The surface to be covered here was chemically mixed. Greasy side chains from strands and a helix lay beside a proline-bearing loop, and acidic and basic residues were scattered among them. A binder had to bury nonpolar surface while meeting each charge with a suitable partner. The target was the Ring-1,2-phenylacetyl-CoA epoxidase subunit PaaD from Thermoactinomycetaceae, possibly one domain of it.

Target sequence: MTQTHNGKPEQERFYQILDEVKDPEIPVISIVEMGMVHQITVEGEMIWVQVMPTFLGCPALEMIGNSIRERMLEESDLEEVFVEFIRDPLWSSERITPIGREKLAGFGLATPSMDRLGQVECPYCQLSGTSLVNLFGSTACRSIYYCRSCKEPFEAMKPI

The binder was a 63-residue minibinder that met the target through two helices.

Starting binder sequence: NPMKLAMAHYLLRRVNMAIRSTQAAYNARKKHPDKETEILKEIIKELMKMKREVLMMIVELNQ

Co-folded model of the target and the binder:
């Protein structure tokens, strides 16, 4: 029976390592909490990490890839870490974990919902009585909304 | 007034950049928290209040 070096290649351990990799645009949340990790494949001393980007053309993808490689090489005996950004399957907001949703709401950032025909719910009260104020927020990938129920403004992520 | 709206968007971008930077600094220190870590947390809270004020300004300017 053959064993790997000093332990076991565990999916759970690698997910714990990846949970330290934060989204550079929203650093309160990790790529795991955002639901961006599709699959981790380990073969010997090599690891393959498949990541689903939340926004096409995001300039932070290279930073995320570098952070994944650095963290995995530091926390393990792996010789190589491959990071692949995939578009099939597509990321969706349903993949965000419950903890991730709490962090995003506390950050005042709404996520897109495709099952409600692009309606945006208020991140604070979760009601759909929101109005688009400006298609462009602080960046091209965000919009500005106003909640008529709780009378709070917020930013929303644009869908892929 | 388009100049006021453009300035409000500029301020929003600057506040968001500050929040992002301060959060990153907090993340780097939270495993070994100290007095500076608590200060960073408080700075983030104040920046979020400023962000709300800027967002309300944009809402009002678009009405």
């Amino acid at each position: 029976m053959t064993q790997t070096h000093n332990g076991k290649p565990e999916q759970e351990r690698f997910y714990q390592i990846l949970d330290e990799v934060k989204d550079p645009e929203i650093p309160v949340i990790s790529i795991v909490e955002m639901g961006m990790v599709h699959q981790i494949t380990v073969e010997g001393e090599m690891i393959w990490v498949q990541v689903m980007p939340t926004f096409l053309g995001c300039p932070a993808l290279e930073m995320i890839g570098n952070s994944i490689r650095e963290r995995m090489l530091e926390e393990s005996d792996l010789e190589e870490v491959f990071v692949e950004f995939i578009r099939d399957p597509l990321w969706s907001s349903e993949r965000i974990t419950p903890i991730g949703r709490e962090k995003l709401a506390g950050f005042g950032l709404a996520t897109p919902s495709m099952d409600r025909l692009g309606q945006v719910e208020c991140p604070y009260c979760q009601l759909s009585g929101t109005s688009l104020v400006n298609l462009f927020g602080s960046t091209a990938c965000r919009s500005i909304y106003y909640c008529r129920s709780c009378k709070e403004p917020f930013e929303a992520m644009k869908p892929i | 007034n388009p100049m006021k709206l453009a300035m409000a968007h500029y301020l929003l971008r600057r506040v968001n950049m500050a929040i992002r930077s301060t959060q990153a600094a907090y993340n780097a220190r939270k495993k070994h928290p100290d007095k500076e870590t608590e200060i960073l947390k408080e700075i983030i809270k104040e920046l979020m209040k400023m962000k709300r004020e800027v967002l309300m300004m944009i809402v009002e300017l678009n009405q």

Every verdict on binding below comes from a computed interface prediction, and the structures are likewise models, not measurements. Each round tested a swap on the best design so far, called the parent sequence.

The first round made the swap Arg52His in the binder's second helix. Arg52 had lain against the target's Glu152 and Pro153 and formed a salt bridge with Glu152. It was the Arg52His variant whose predicted binding was assessed here, and that binding was far weaker than that of the parent sequence, which was retained. The model gave no reliable placement for His52, so its contacts could not be read. Histidine is shorter and mostly uncharged at neutral pH, so loss of the charge pairing was a likely cause.

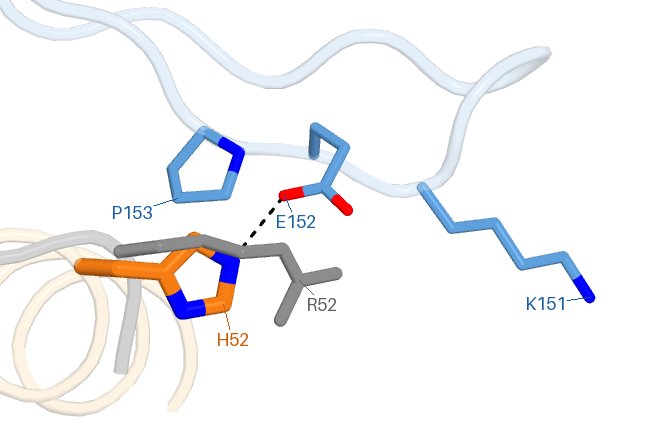
Arg52His near the target's Lys151, Glu152 and Pro153, with the old side chain gray, the new one orange and the target's residues blue. Dashes in these pictures mark polar contacts in a single prediction; the text counts only contacts that most of the models share.

The next round tried Ile58Arg, also in the second helix, where Ile58 had packed against the target's Ile144. It was Ile58Arg whose consequences for modelled binding were examined: binding worsened greatly, and the parent sequence stayed unchanged. Again the new side chain had no dependable position. Placing a long, charged group where a nonpolar one had met isoleucine probably carried a heavy cost.

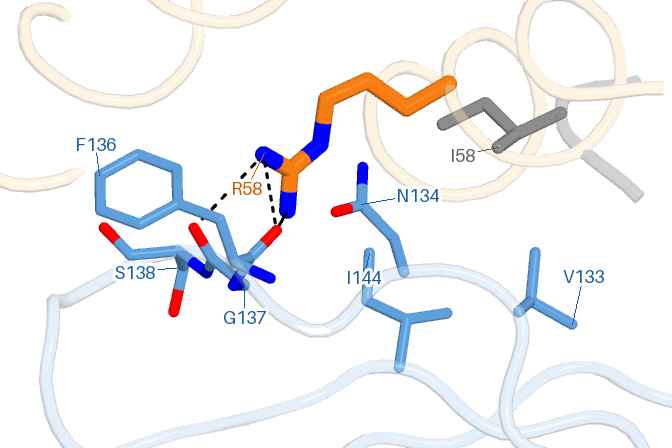
Ile58Arg near the target's Val133, Asn134, Phe136, Gly137, Ser138 and Ile144.

His9Leu followed, in the first helix. His9 had hydrogen-bonded to the target's Asn134. With His9Leu, predicted binding improved, and Leu9 entered the parent sequence. The hydrogen bond was gone, and leucine rested on Gly137 instead. The gain suggested that nonpolar contact was worth more here than that one polar link.

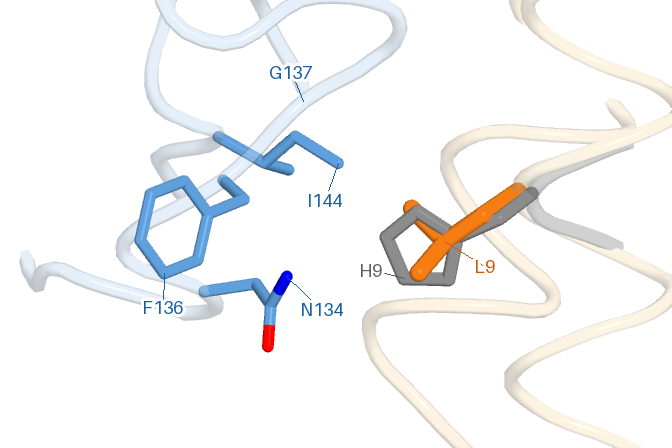
His9Leu near the target's Asn134, Phe136, Gly137 and Ile144.

Gln23Tyr was then tested further along the first helix, where Gln23 had packed against Pro27 and Val28 of a target loop. In the Gln23Tyr variant, the computed interaction with the target was strengthened, and Tyr23 was carried forward. It touched the same two residues. A larger, aromatic side chain plausibly covered this nonpolar pair better than glutamine had.

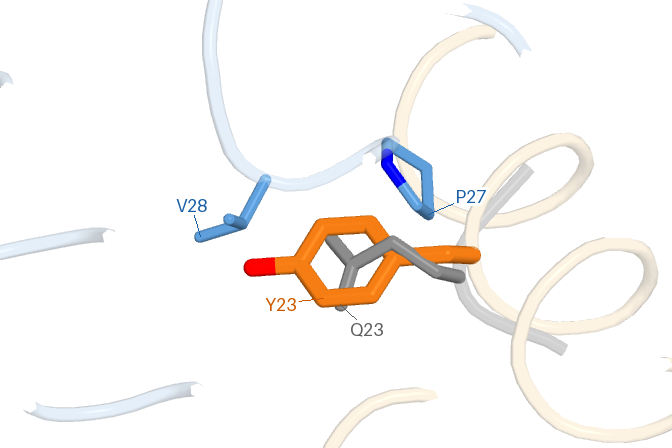
Gln23Tyr near the target's Pro27 and Val28.

Asn62Ala came next, near the end of the second helix, where Asn62 had packed on the target's Val133. The Asn62Ala variant, set against the parent sequence, was predicted to be an equivalent binder, and Asn62 was kept. Ala62 made only marginal contact with Val133, while the binder's Leu12 gained packing on Ile144. The small effect of trimming the side chain suggested that Asn62 contributed little.

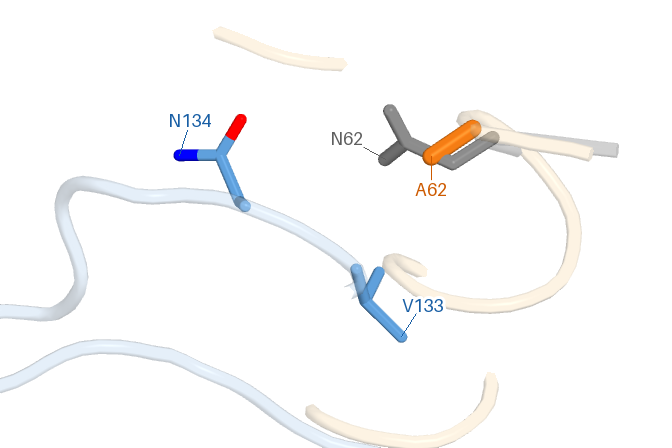
Asn62Ala near the target's Val133 and Asn134.

Leu55His altered the middle of the second helix, where Leu55 had packed on the target's Ile144 and Pro153. It was the Leu55His variant whose expected binding was assessed, and that binding was weaker than that of the parent sequence; Leu55 remained. His55 kept both contacts and added a hydrogen bond to Glu155. Elsewhere, the binder's Arg13 and Asn62 gained hydrogen bonds to the backbone of Gly137 and Val133, but Asn16 lost its hydrogen bond to Ser138 and Lys51 its salt bridge with Glu155. A polar ring was probably a poorer match than leucine for the nonpolar neighbors.

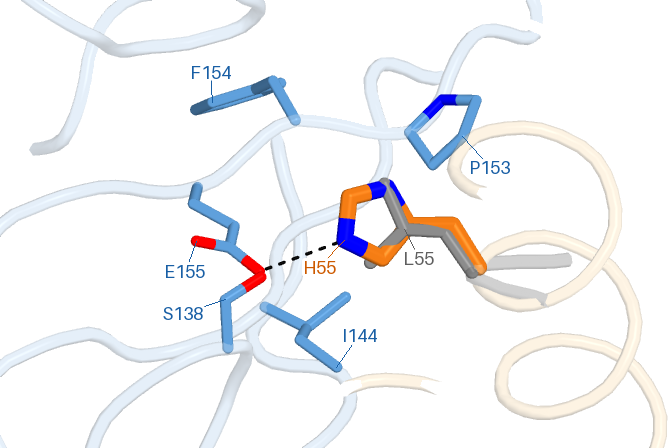
Leu55His near the target's Ser138, Ile144, Pro153, Phe154 and Glu155.

Asn16Lys placed a positive charge in the first helix, where Asn16 had hydrogen-bonded to the target's Ser138. It was Asn16Lys whose consequences for predicted binding were followed: binding worsened, and Asn16 was retained. Yet Lys16 preserved the bond to Ser138 and added a salt bridge with Glu155. These contacts did not explain the decline.

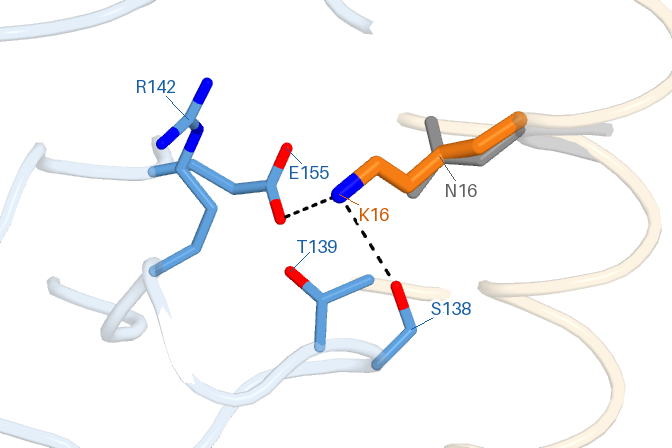
Asn16Lys near the target's Ser138, Thr139, Arg142 and Glu155.

Leu55Phe returned to the site facing Ile144 and Pro153, this time with a nonpolar replacement. With Leu55Phe, modelled binding weakened, and leucine was again kept. Phe55 touched both residues and also Glu155, so contact had not been lost. The bulkier ring may simply have fitted less well than leucine.

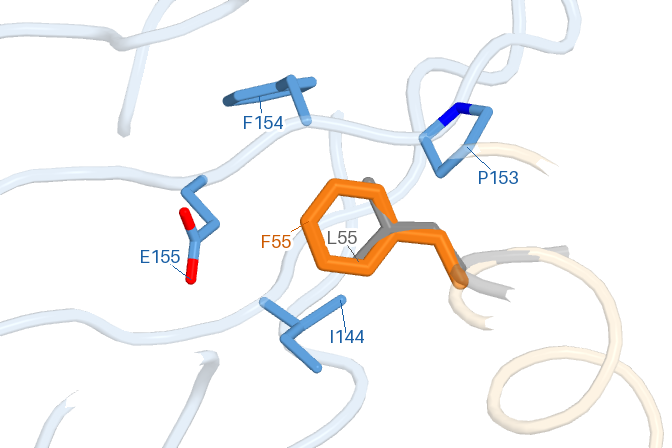
Leu55Phe near the target's Ile144, Pro153, Phe154 and Glu155.

Leu9Lys revisited the first-helix position where Leu9 now rested on the target's Gly137. In the Leu9Lys variant, the predicted interaction with the target was weakened, and Leu9 stayed. Lys9 formed hydrogen bonds to Asn134 and to the backbone of Phe136. As with the original histidine, polar bonds here did not appear to make up for the missing nonpolar side chain.

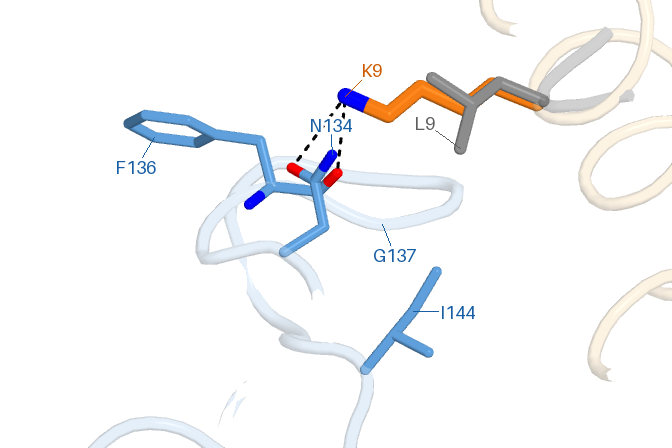
Leu9Lys near the target's Asn134, Phe136, Gly137 and Ile144.

Leu5Phe enlarged a side chain near the start of the first helix, where Leu5 had only grazed the target's Asn134. The Leu5Phe variant, set against the parent sequence, was computed to be an equivalent binder, so Leu5 was kept. Phe5 packed on Asn134, and Leu12 gained contact with Ile144. Asparagine is polar, so a larger nonpolar neighbor may have had little to gain from it.

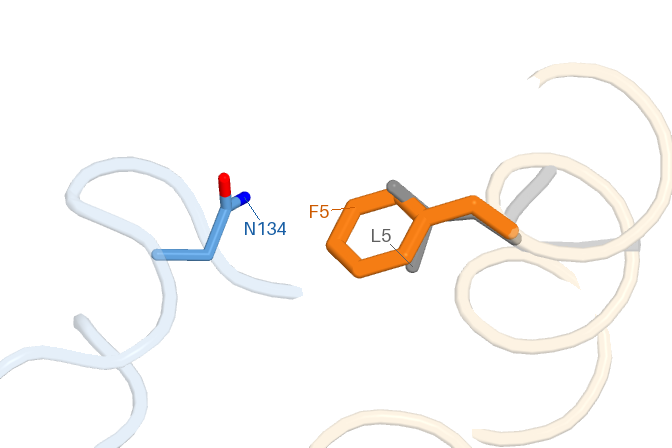
Leu5Phe near the target's Asn134.

Asn62Phe tested bulk at the position where Asn62 packed on the target's Val133. It was the Asn62Phe variant whose predicted binding was assessed, and that binding was on par with that of the parent sequence, which was left as it was. Phe62 touched Val133 and Asn134. Since alanine had also been tolerated, side-chain size seemed to matter little here.

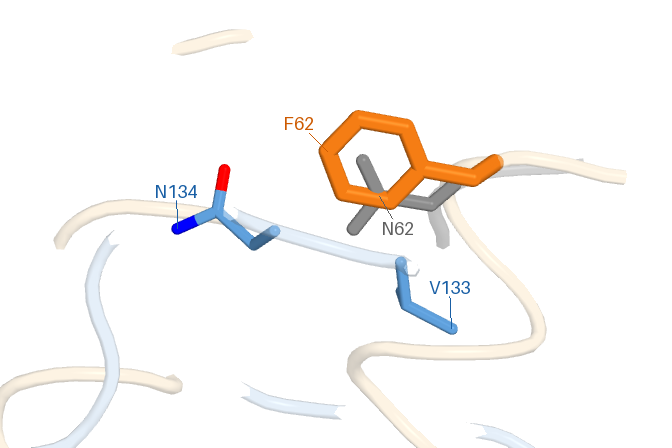
Asn62Phe near the target's Val133 and Asn134.

Lys31Tyr changed the loop between the binder's helices, where Lys31 had made only slight contact with the target's Glu20. It was Lys31Tyr whose consequences for expected binding were examined: binding held, and Lys31 was retained. Tyr31 formed a hydrogen bond to Glu20, and Leu12 packed on Ile144. The added contacts brought no clear predicted benefit, perhaps because the tyrosine had replaced a positive charge near an acid.

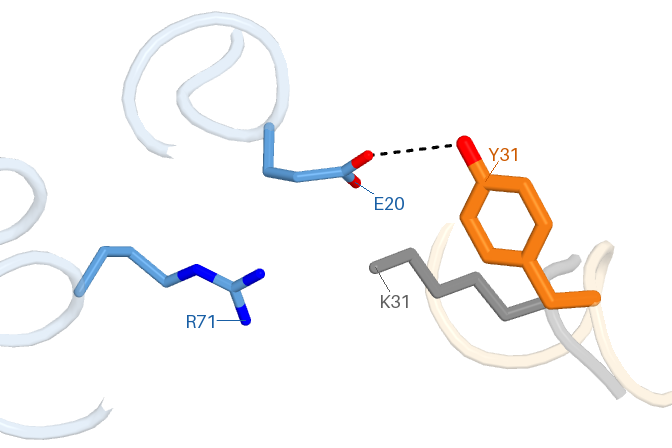
Lys31Tyr near the target's Glu20 and Arg71.

Arg13Thr shortened a first-helix side chain that had barely met the target's Ser138. With Arg13Thr, predicted binding held steady, and Arg13 was kept. Thr13 touched Ser138 just as lightly, while Leu12 gained packing on Ile144. With so little contact at stake, a neutral result was unsurprising.

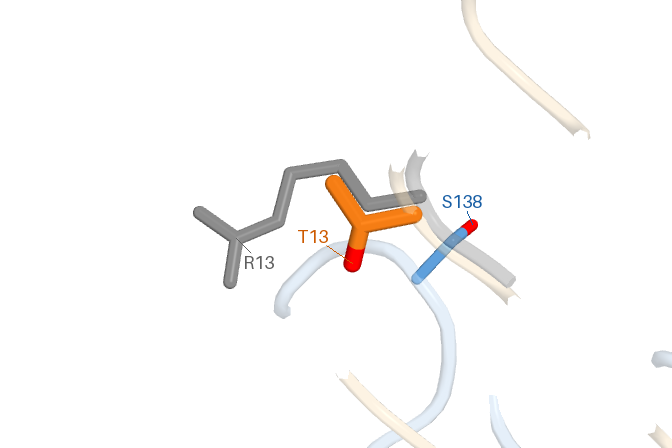
Arg13Thr near the target's Ser138.

Asn16Asp brought a negative charge to the position where Asn16 hydrogen-bonded to the target's Ser138. In the Asn16Asp variant, the modelled interaction with the target was strengthened, and Asp16 joined the parent sequence. It packed on Ser138 and formed a salt bridge with Arg142, despite lying near the like-charged Glu155. Arg13 also packed on Ser138, while Arg20 lost its salt bridge with Glu25. Pairing with Arg142 was the likeliest source of the gain.

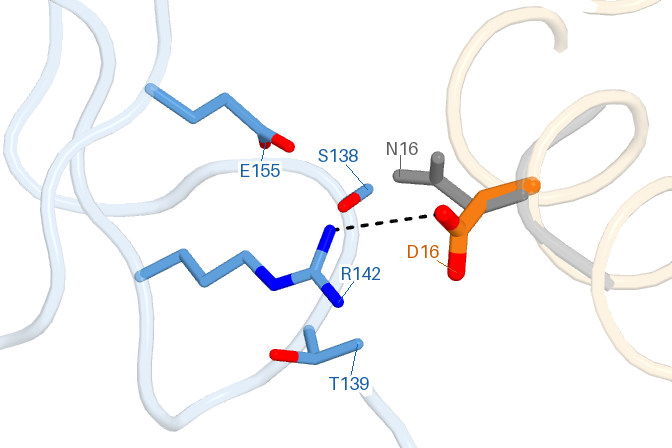
Asn16Asp near the target's Ser138, Thr139, Arg142 and Glu155.

Asp16Glu kept that charge on a longer side chain, starting from an aspartate that packed on Ser138 and paired with Arg142. The Asp16Glu variant, set against the parent sequence, was predicted to be an equivalent binder, and Asp16 was retained. Glu16 reproduced both contacts and the closeness to Glu155, though Arg20 no longer packed on Pro27. The shared negative charge seemed to matter more than the length of its side chain.

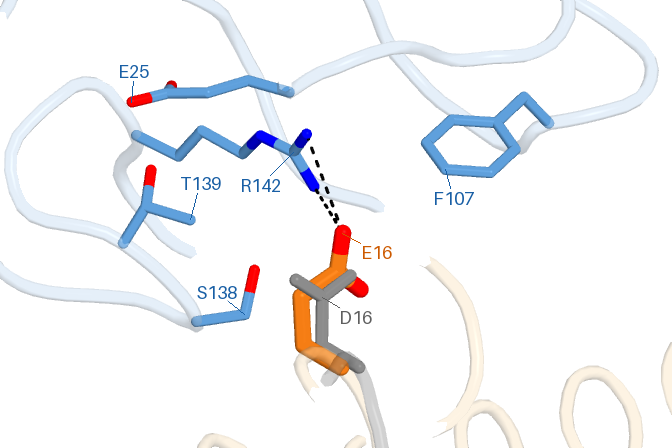
Asp16Glu near the target's Glu25, Phe107, Ser138, Thr139 and Arg142.

Asn62Ser made another small replacement where Asn62 packed on the target's Val133. It was the Asn62Ser variant whose computed binding was assessed, and that binding was on par with that of the parent sequence, so Asn62 stayed. Ser62 had little contact with Val133. Like alanine and phenylalanine before it, serine suggested a permissive position.

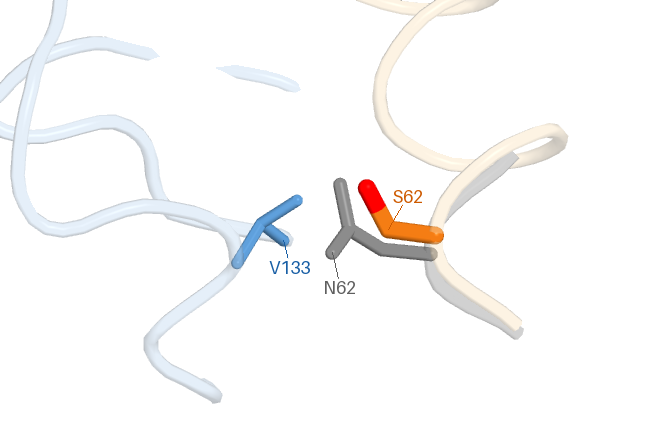
Asn62Ser near the target's Val133.

The best design overall therefore carried His9Leu, Gln23Tyr and Asn16Asp, and its predicted binding was far stronger than that of the starting sequence.

Final binder sequence: NPMKLAMALYLLRRVDMAIRSTYAAYNARKKHPDKETEILKEIIKELMKMKREVLMMIVELNQ

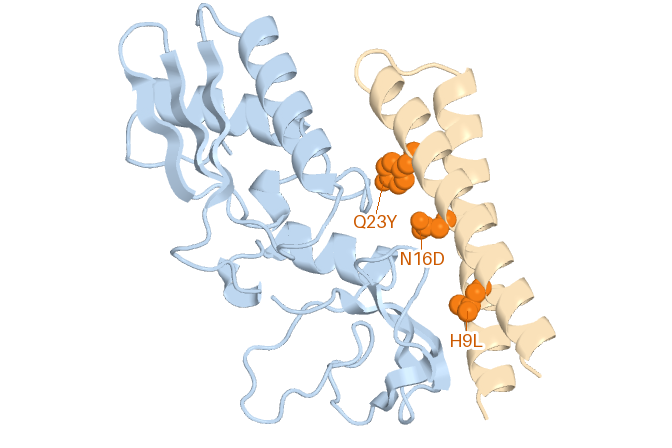
The whole final complex, with the target pale blue, the binder pale orange and the side chains that differ from the start shown as orange spheres.

The predictions favored a binder whose second helix presented a nonpolar face to the target's Ile144, Tyr146, Pro153 and Val133. Leu55 was preferred over both histidine and phenylalanine, and Ile58 should not become arginine. Met56 and Val59 also lined this face but were not tested. Arg52 was best kept as the partner of Glu152, since histidine was predicted to be very costly there.

On the first helix, position 16 favored a negative charge, aspartate or glutamate, facing Arg142; lysine was disfavored even though it could pair with Glu155. Position 23 favored tyrosine over glutamine against Pro27 and Val28. Position 9 favored leucine over histidine or lysine, although its contact with Gly137 was not among those of the final model, so the reason remains uncertain. Positions 5, 13, 31 and 62 tolerated the swaps tried and offered little predicted gain. Across the site, an added hydrogen bond or salt bridge was no guarantee of better predicted binding, particularly when it replaced a well-suited nonpolar side chain.